The target is bacterial holo-[acyl-carrier-protein] synthase.

Target sequence: MIYGIGIDLVRISRIDAAIDRHGDRFAQRILSDHELTQYAANRRRAQFVAKHFAAKEALLKALGTGLRMGIQWRHMEVRNNTLGKPYLVCGGRVQELFDEHSITASFLSLSDEDEYAAAFVTLVCGRS

Starting minibinder: NLEEEQKKEAKKEIGETLKKILMVMAGGNEEYADEIEKIARRLHNGQMGQIDDLEALKQILKMARDTLGELEEAAQ

Structure prediction before any mutation:
Amino acid sequence: MIYGIGIDLVRISRIDAAIDRHGDRFAQRILSDHELTQYAANRRRAQFVAKHFAAKEALLKALGTGLRMGIQWRHMEVRNNTLGKPYLVCGGRVQELFDEHSITASFLSLSDEDEYAAAFVTLVCGRS
Amino acid sequence: NLEEEQKKEAKKEIGETLKKILMVMAGGNEEYADEIEKIARRLHNGQMGQIDDLEALKQILKMARDTLGELEEAAQ
Repeated sequence: MIYGIGIDLVRISRIDAAIDRHGDRFAQRILSDHELTQYAANRRRAQFVAKHFAAKEALLKALGTGLRMGIQWRHMEVRNNTLGKPYLVCGGRVQELFDEHSITASFLSLSDEDEYAAAFVTLVCGRS
Repeated sequence: NLEEEQKKEAKKEIGETLKKILMVMAGGNEEYADEIEKIARRLHNGQMGQIDDLEALKQILKMARDTLGELEEAAQ
């Protein structure tokens, strides 16, 4: 039923400082090609990266793996539906782990009020 | 001190709110209550223990309460 839950927080000013010092290198490391297209067009880049990073960290915590077992950042992608609600799209090794553990759904909640991007991820498992 | 007590209280409230979220997701099925309690305890002892900023904890609590409200409305 419930496989795991993860939480994460990212101070937005930390990301802003990283972009100031290093340009887009952090974003290029953690965002998928699809996410990078959105990042390049976004007026609030630090906030965008902080939200996506927090979501992916929360997913890794819910899995209990961290960036181990062949997981790469590009295996995780944050998208928004037509109502603007964020959700996770997973592939590669993350999807393989989902299949191995019978994880059938992921749920993502995001907040980026003021100083922090915060994320909750819930993973649901089950066989019918 | 007072701030440390506030952090402890915020962490407790986050844990209780997350248990409610998980219970709503389980459809109120008491069969999962023990599993939900174990999940909440692991979060408290692990991930939550790494958070040492009161304003960060307040933001998490607000997000958890907003999430719970959305789930309760959807379950209506």

All structures and binding effects described here were predicted by computer, not measured in a laboratory.

The first variant combined M25G, Y32K and Q59T, and the predicted effect was strongly positive. In binder helix 1, glycine gave up methionine's contacts with target F107 and T122 but formed a backbone-to-backbone hydrogen bond with target M1, perhaps because it allowed a closer approach. K32 in helix 2 lost tyrosine's hold on M1, while T59 in helix 3 hydrogen-bonded to target E113 and Y116. No single substitution could be credited, and together they became the working design.

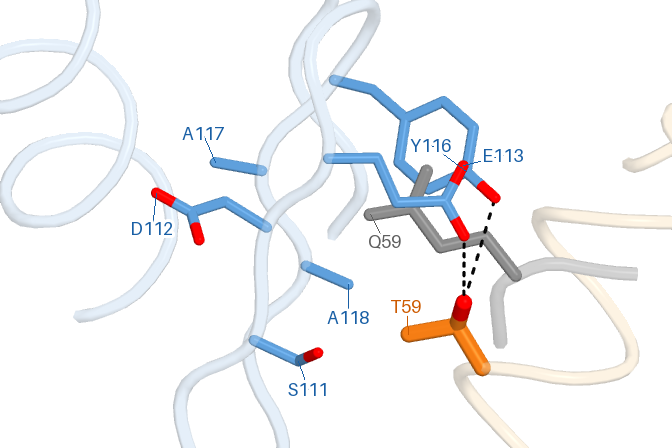
Q59T near target S111, E113 and Y116, with the old side chain gray, the new one orange and target residues blue. In every panel, a dashed line is a polar contact in that particular model; the description keeps to bonds found in a majority of the models.

L18I with E55T had a positive predicted effect and was carried forward. Binder L18 had rested against target I5 and F120, whereas isoleucine only grazed them and I7. In helix 3, T55 lost a backbone hydrogen bond to target Y116 and just brushed D114. These lighter contacts did not explain the gain.

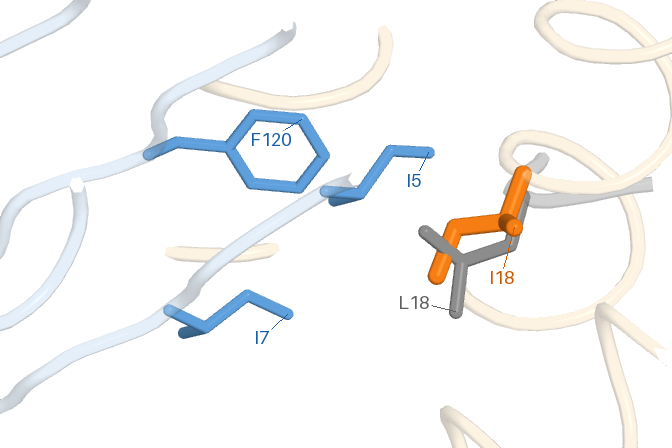
L18I beside target I5, I7 and F120.

For L22F, A26F, K32A and E70Q, the predicted effect was strongly negative. The phenylalanines in helix 1 added contacts with target I5 and M1, and A32 made no lasting contact. In helix 3, Q70 reduced a salt bridge with target K85 to a hydrogen bond. Lost charge pairing or aromatic crowding could have been responsible.

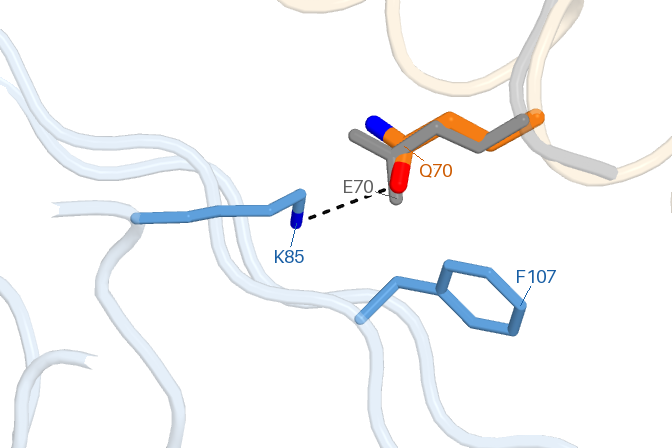
E70Q with target K85 and F107.

G25M, T55Q, M63A and T67S together had a large negative predicted effect. No reliable binding arrangement emerged, so new contacts could not be read. The variant replaced the glycine bonded to target M1 and shortened binder M63, which had spanned target S109, L110 and A118 through F120, but the cause remained unresolved.

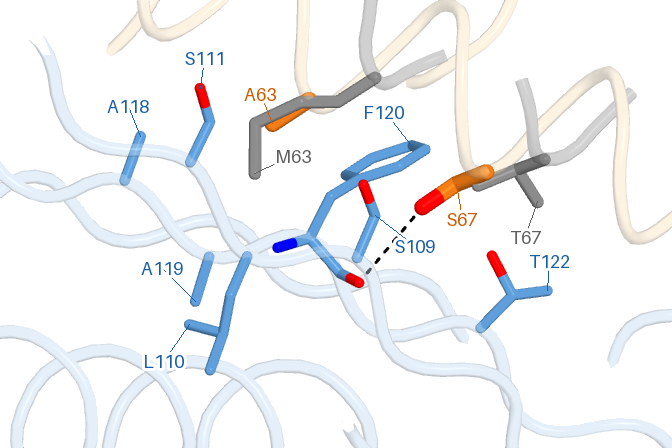
M63A and T67S with target S109, A118 and F120.

Pairing G25V with I60L was also strongly negative in the prediction. V25 touched target F107 instead of bonding to M1, L60 in helix 3 kept target I7 but lost L9, and the binder shifted. A branched side chain at 25 may have prevented the close backbone approach.

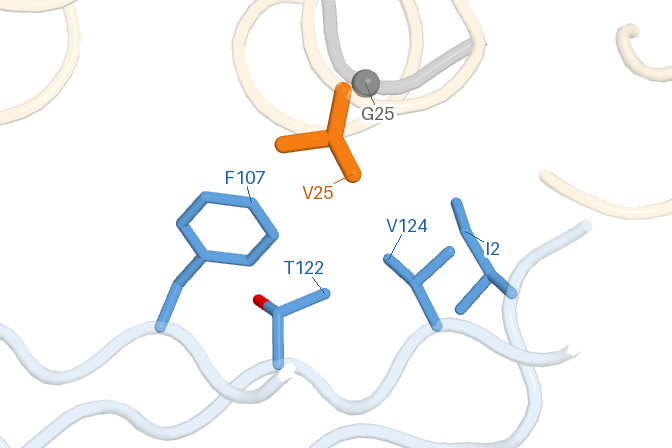
G25V near target I2, F107 and T122, with the old binder laid onto the new pose.

The predicted effect of L22W and T55R was strongly negative. Tryptophan extended leucine's contact with target I2 to G4 and I5, and arginine formed salt bridges with target D114 and E115. The added contacts did not explain the loss, though the large ring may have fitted poorly against the target strand.

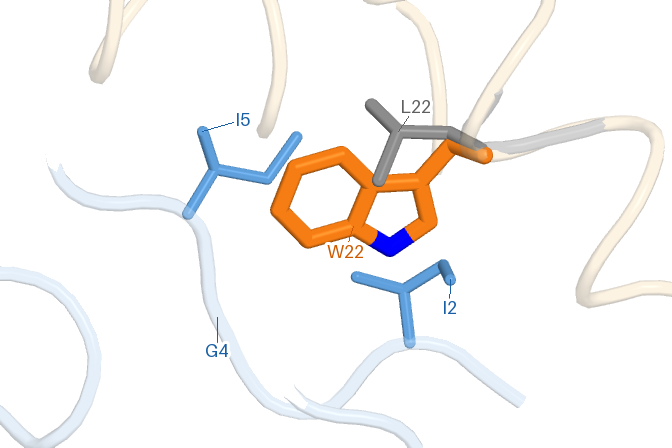
L22W against target I2, G4 and I5.

A56Q and E70Y, both in helix 3, gave a large negative predicted effect. Q56 kept alanine's contact with target L9 and added a hydrogen bond to Y116. Y70 lay against target K85 but, being uncharged, could not keep the salt bridge, which may have outweighed the new bond.

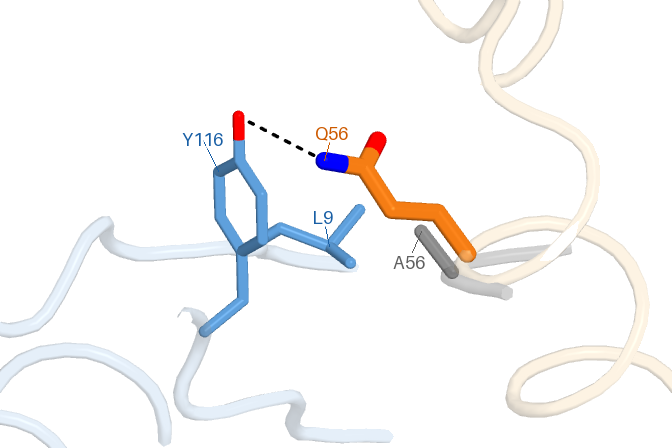
A56Q beside target L9 and Y116.

With I18M, L22W and K32E, the prediction was again strongly negative. M18 settled against target I7, W22 spread across target I2 through I5, and E32 found no stable partner. Binder G25 lost its bond to target M1, suggesting that the added bulk held helix 1 away.

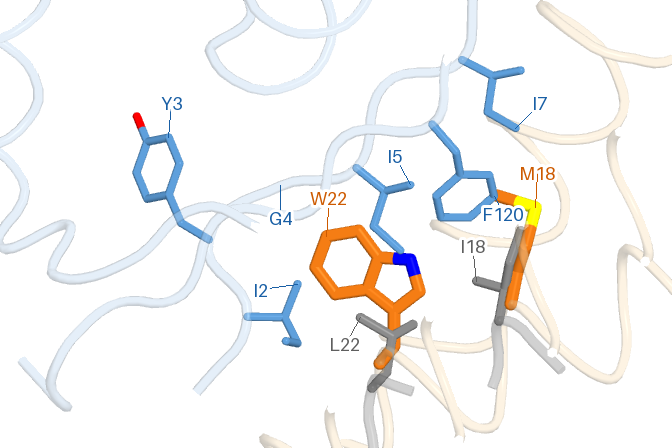
L22W and I18M with target I2, I5, I7 and F120.

K32R plus E70D had a negative predicted effect. Arginine leaned on target M1, which lysine had only brushed, and aspartate preserved both the salt bridge to target K85 and the contact with F107. The contacts offered no clear reason for the decline.

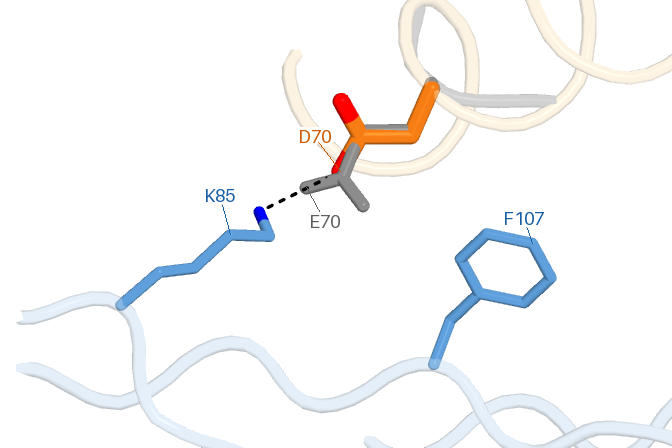
E70D with target K85 and F107.

A strongly negative predicted effect followed G25H and A26L. The binder adopted a different pose, with both new side chains on target L9 and L26 also on Y116. The bond from binder position 25 to target M1 was gone, consistent with the original pose having little room at this end of helix 1.

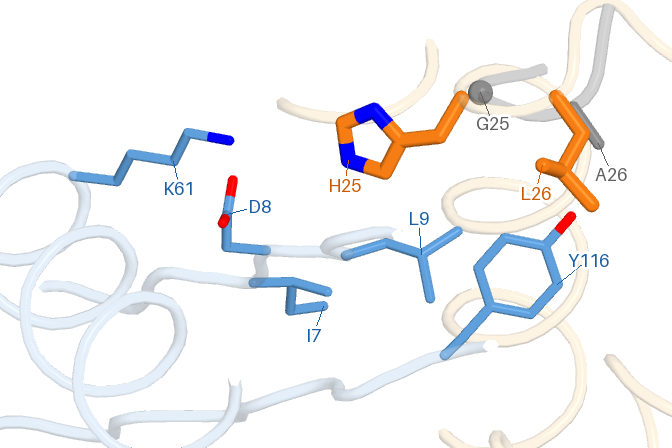
G25H and A26L near target L9 and Y116, with the old binder laid onto the new pose.

I21L and K32I produced a large negative predicted effect. In helix 1, I21 had touched both target I2 and F120, but leucine reached only F120, and I32 made no lasting contact. Isoleucine's branching may have been better suited to bridging those two hydrophobic side chains.

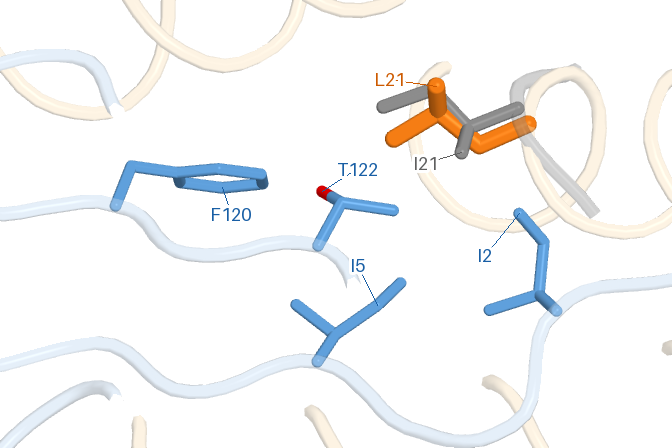
I21L among target I2, I5 and F120.

The combination of L43V, I60L, A64Y and L71I was strongly negative in the prediction, and the binder could not be placed with confidence. The original residues had met target I5, I7 and L9, F120, and F107, respectively. Tyrosine in alanine's small space in helix 3 was a plausible but untested culprit.

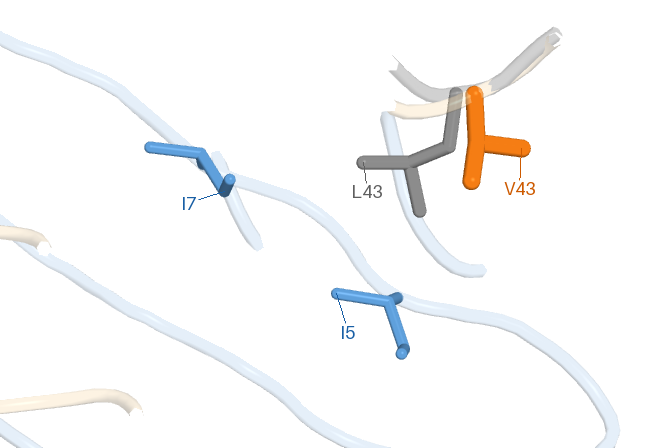
L43V near target I5 and I7, with the variant laid onto the earlier design's pose.

For M48F and I60L, the predicted effect was neutral, and the working design stayed unchanged. Phenylalanine in the binder loop kept methionine's contact with target I7, while L60 again lost target L9. This apparent tolerance of I60L pointed to G25V as the likelier problem in their earlier pairing.

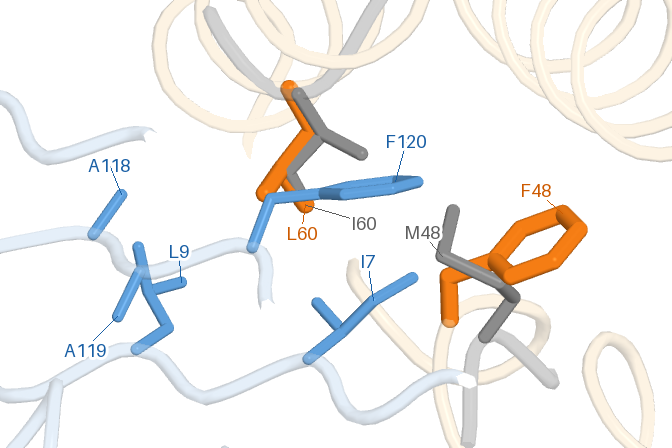
I60L and M48F with target I7 and L9.

L43I with M63L had a positive predicted effect, and both joined the working design. I43 in helix 2 still met target I5, while L63 kept methionine's contacts and added target S111. Hydrogen bonds also appeared from binder D53 to target Y116 and from binder T67 to target S109, suggesting that helix 3 sat more snugly.

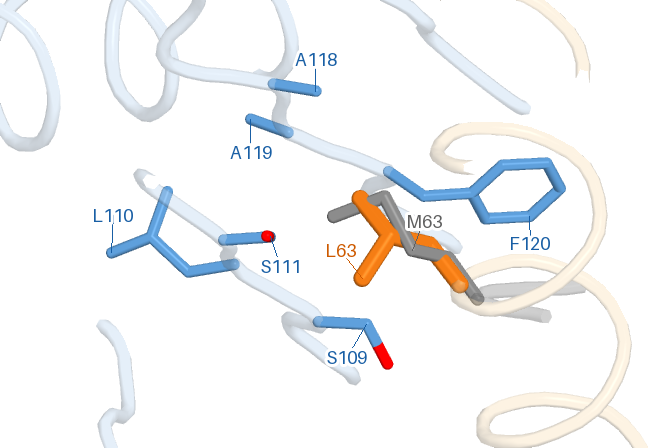
M63L against target S109, S111, A118 and F120.

The predicted effect of G15A, G25M and L63M was strongly negative. The binder shifted, and none of the new residues held a lasting contact, so the bond to target M1 and the broad contact at binder position 63 both vanished. Since M63 had been compatible with the pose before, G25M was the stronger suspect.

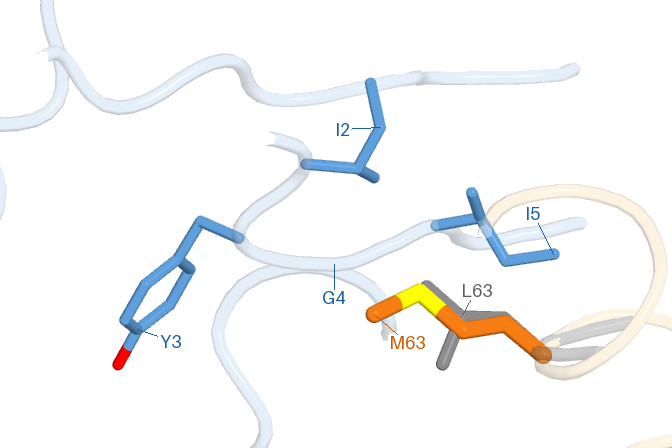
L63M with target I2 through I5, the old binder laid onto the new pose.

G25F, A56V and L63Y likewise had a large negative predicted effect. In a shifted pose, F25 met target I7 and L9, V56 moved from L9 and Y116 to I2, and Y63 left the S109 region for target I2 through I5. Binder Q47 lost its hydrogen bond to the target I5 backbone. The larger side chains probably did not fit the original arrangement.

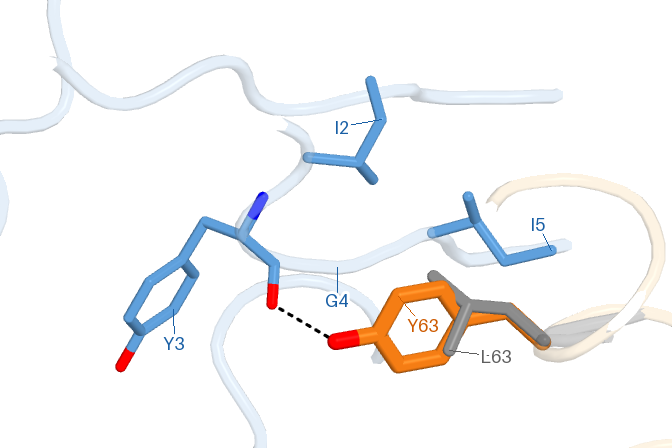
L63Y by target I2 through I5, with the old binder laid onto the new pose.

For H44K, L63A, T67S and E70D, the predicted effect was positive, and all were carried forward. Position 44 in helix 2 made no lasting contact before or after. A63 retained only target S109, S67 added a backbone hydrogen bond to S109, and D70 kept the salt bridge to target K85. Smaller side chains may have let helix 3 settle closer. A63 and S67 had appeared in a losing variant alongside G25M, and D70 alongside K32R, so their context seemed to matter.

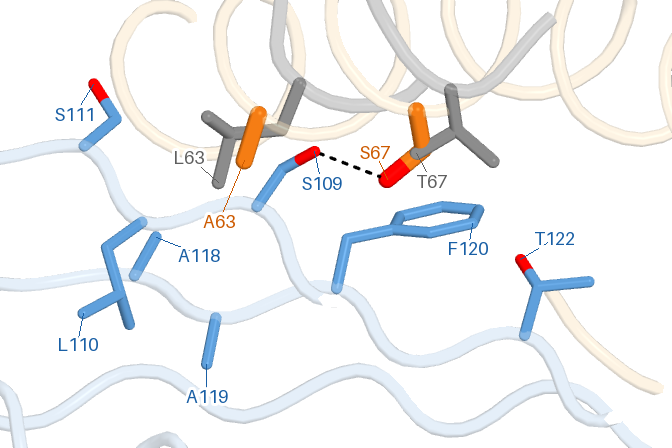
L63A and T67S with target S109 and F120.

I51M, D53E and T55V were strongly negative in their predicted effect. In the binder loop, M51 lost target L9 and E53 lost the hydrogen bond to target Y116. V55 kept target E113 but also let go of Y116. These chemically modest substitutions apparently loosened the grip on that tyrosine and its neighbor L9.

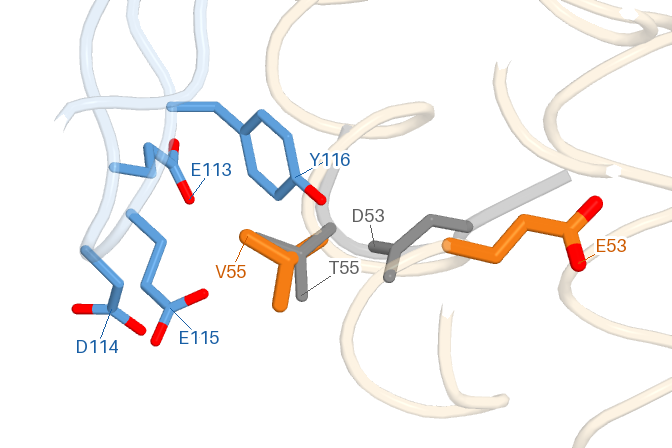
T55V and D53E near target E113, E115 and Y116.

A56L, A63L, D66S and D70K, all in helix 3, gave a negative predicted effect. L56 kept target L9 and Y116, L63 regained its broad contacts, and S66 hydrogen-bonded to target S109. K70 bonded to the target L108 backbone but gave up the salt bridge with K85. That charge reversal, along with the loss of binder D53's bond to Y116, may have outweighed the additions.

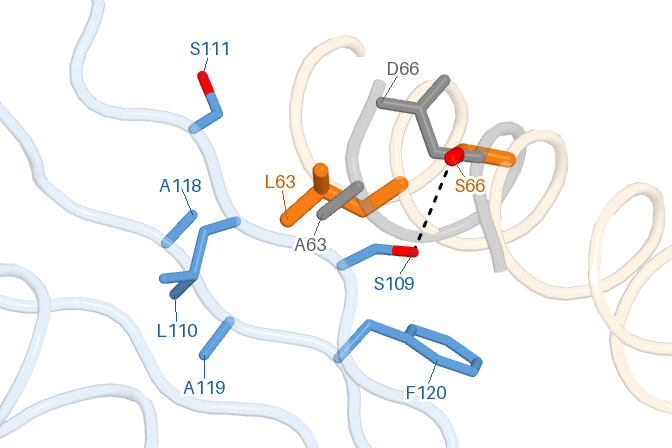
A63L and D66S with target S109, S111 and F120.

The best design overall was the one that added H44K, L63A, T67S and E70D. Its predicted binding was far better than that of the start, with a confidently modelled interface.

Best design: NLEEEQKKEAKKEIGETIKKILMVGAGGNEEKADEIEKIARRIKNGQMGQIDDLTALKTILKAARDSLGDLEEAAQ

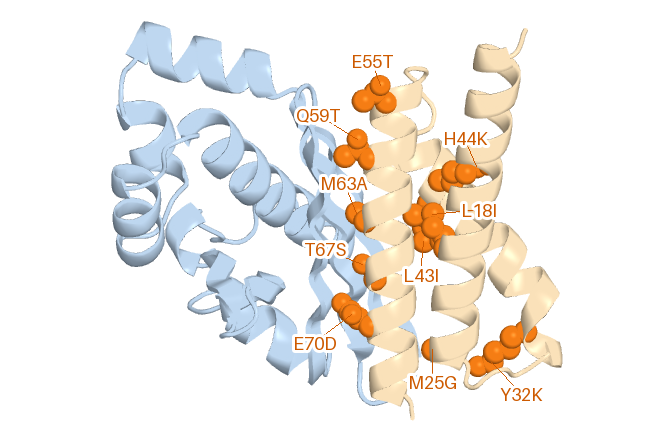
The final complex, with the target pale blue, the binder pale orange and side chains that differ from the start as orange spheres.

The predictions favored a binder that covered the target's hydrophobic strands with modest aliphatic side chains: I18, I21, L22 and I43 over target I2, I5 and F120, I51, A56 and I60 over target I7 and L9, and L71 on target F107. They favored glycine at binder position 25, bonded to the target M1 backbone. Polar anchors completed the interface, with binder Q47 bonding to the target I5 and I7 backbone, D53 to target Y116, S67 to target S109, and an acid at 70 pairing with target K85. Threonines at binder positions 55 and 59 suited the target's S111 to Y116 region, and either leucine or alanine served at 63, depending on its neighbors.

The predictions disfavored variants that restored a side chain at 25, put an aromatic ring at 22, removed the negative charge at 70 or altered the loop at 51 and 53, though each was tried only alongside other substitutions. Extra bulk often added contacts while predicted binding fell, so a close fit appeared to matter more than the area covered.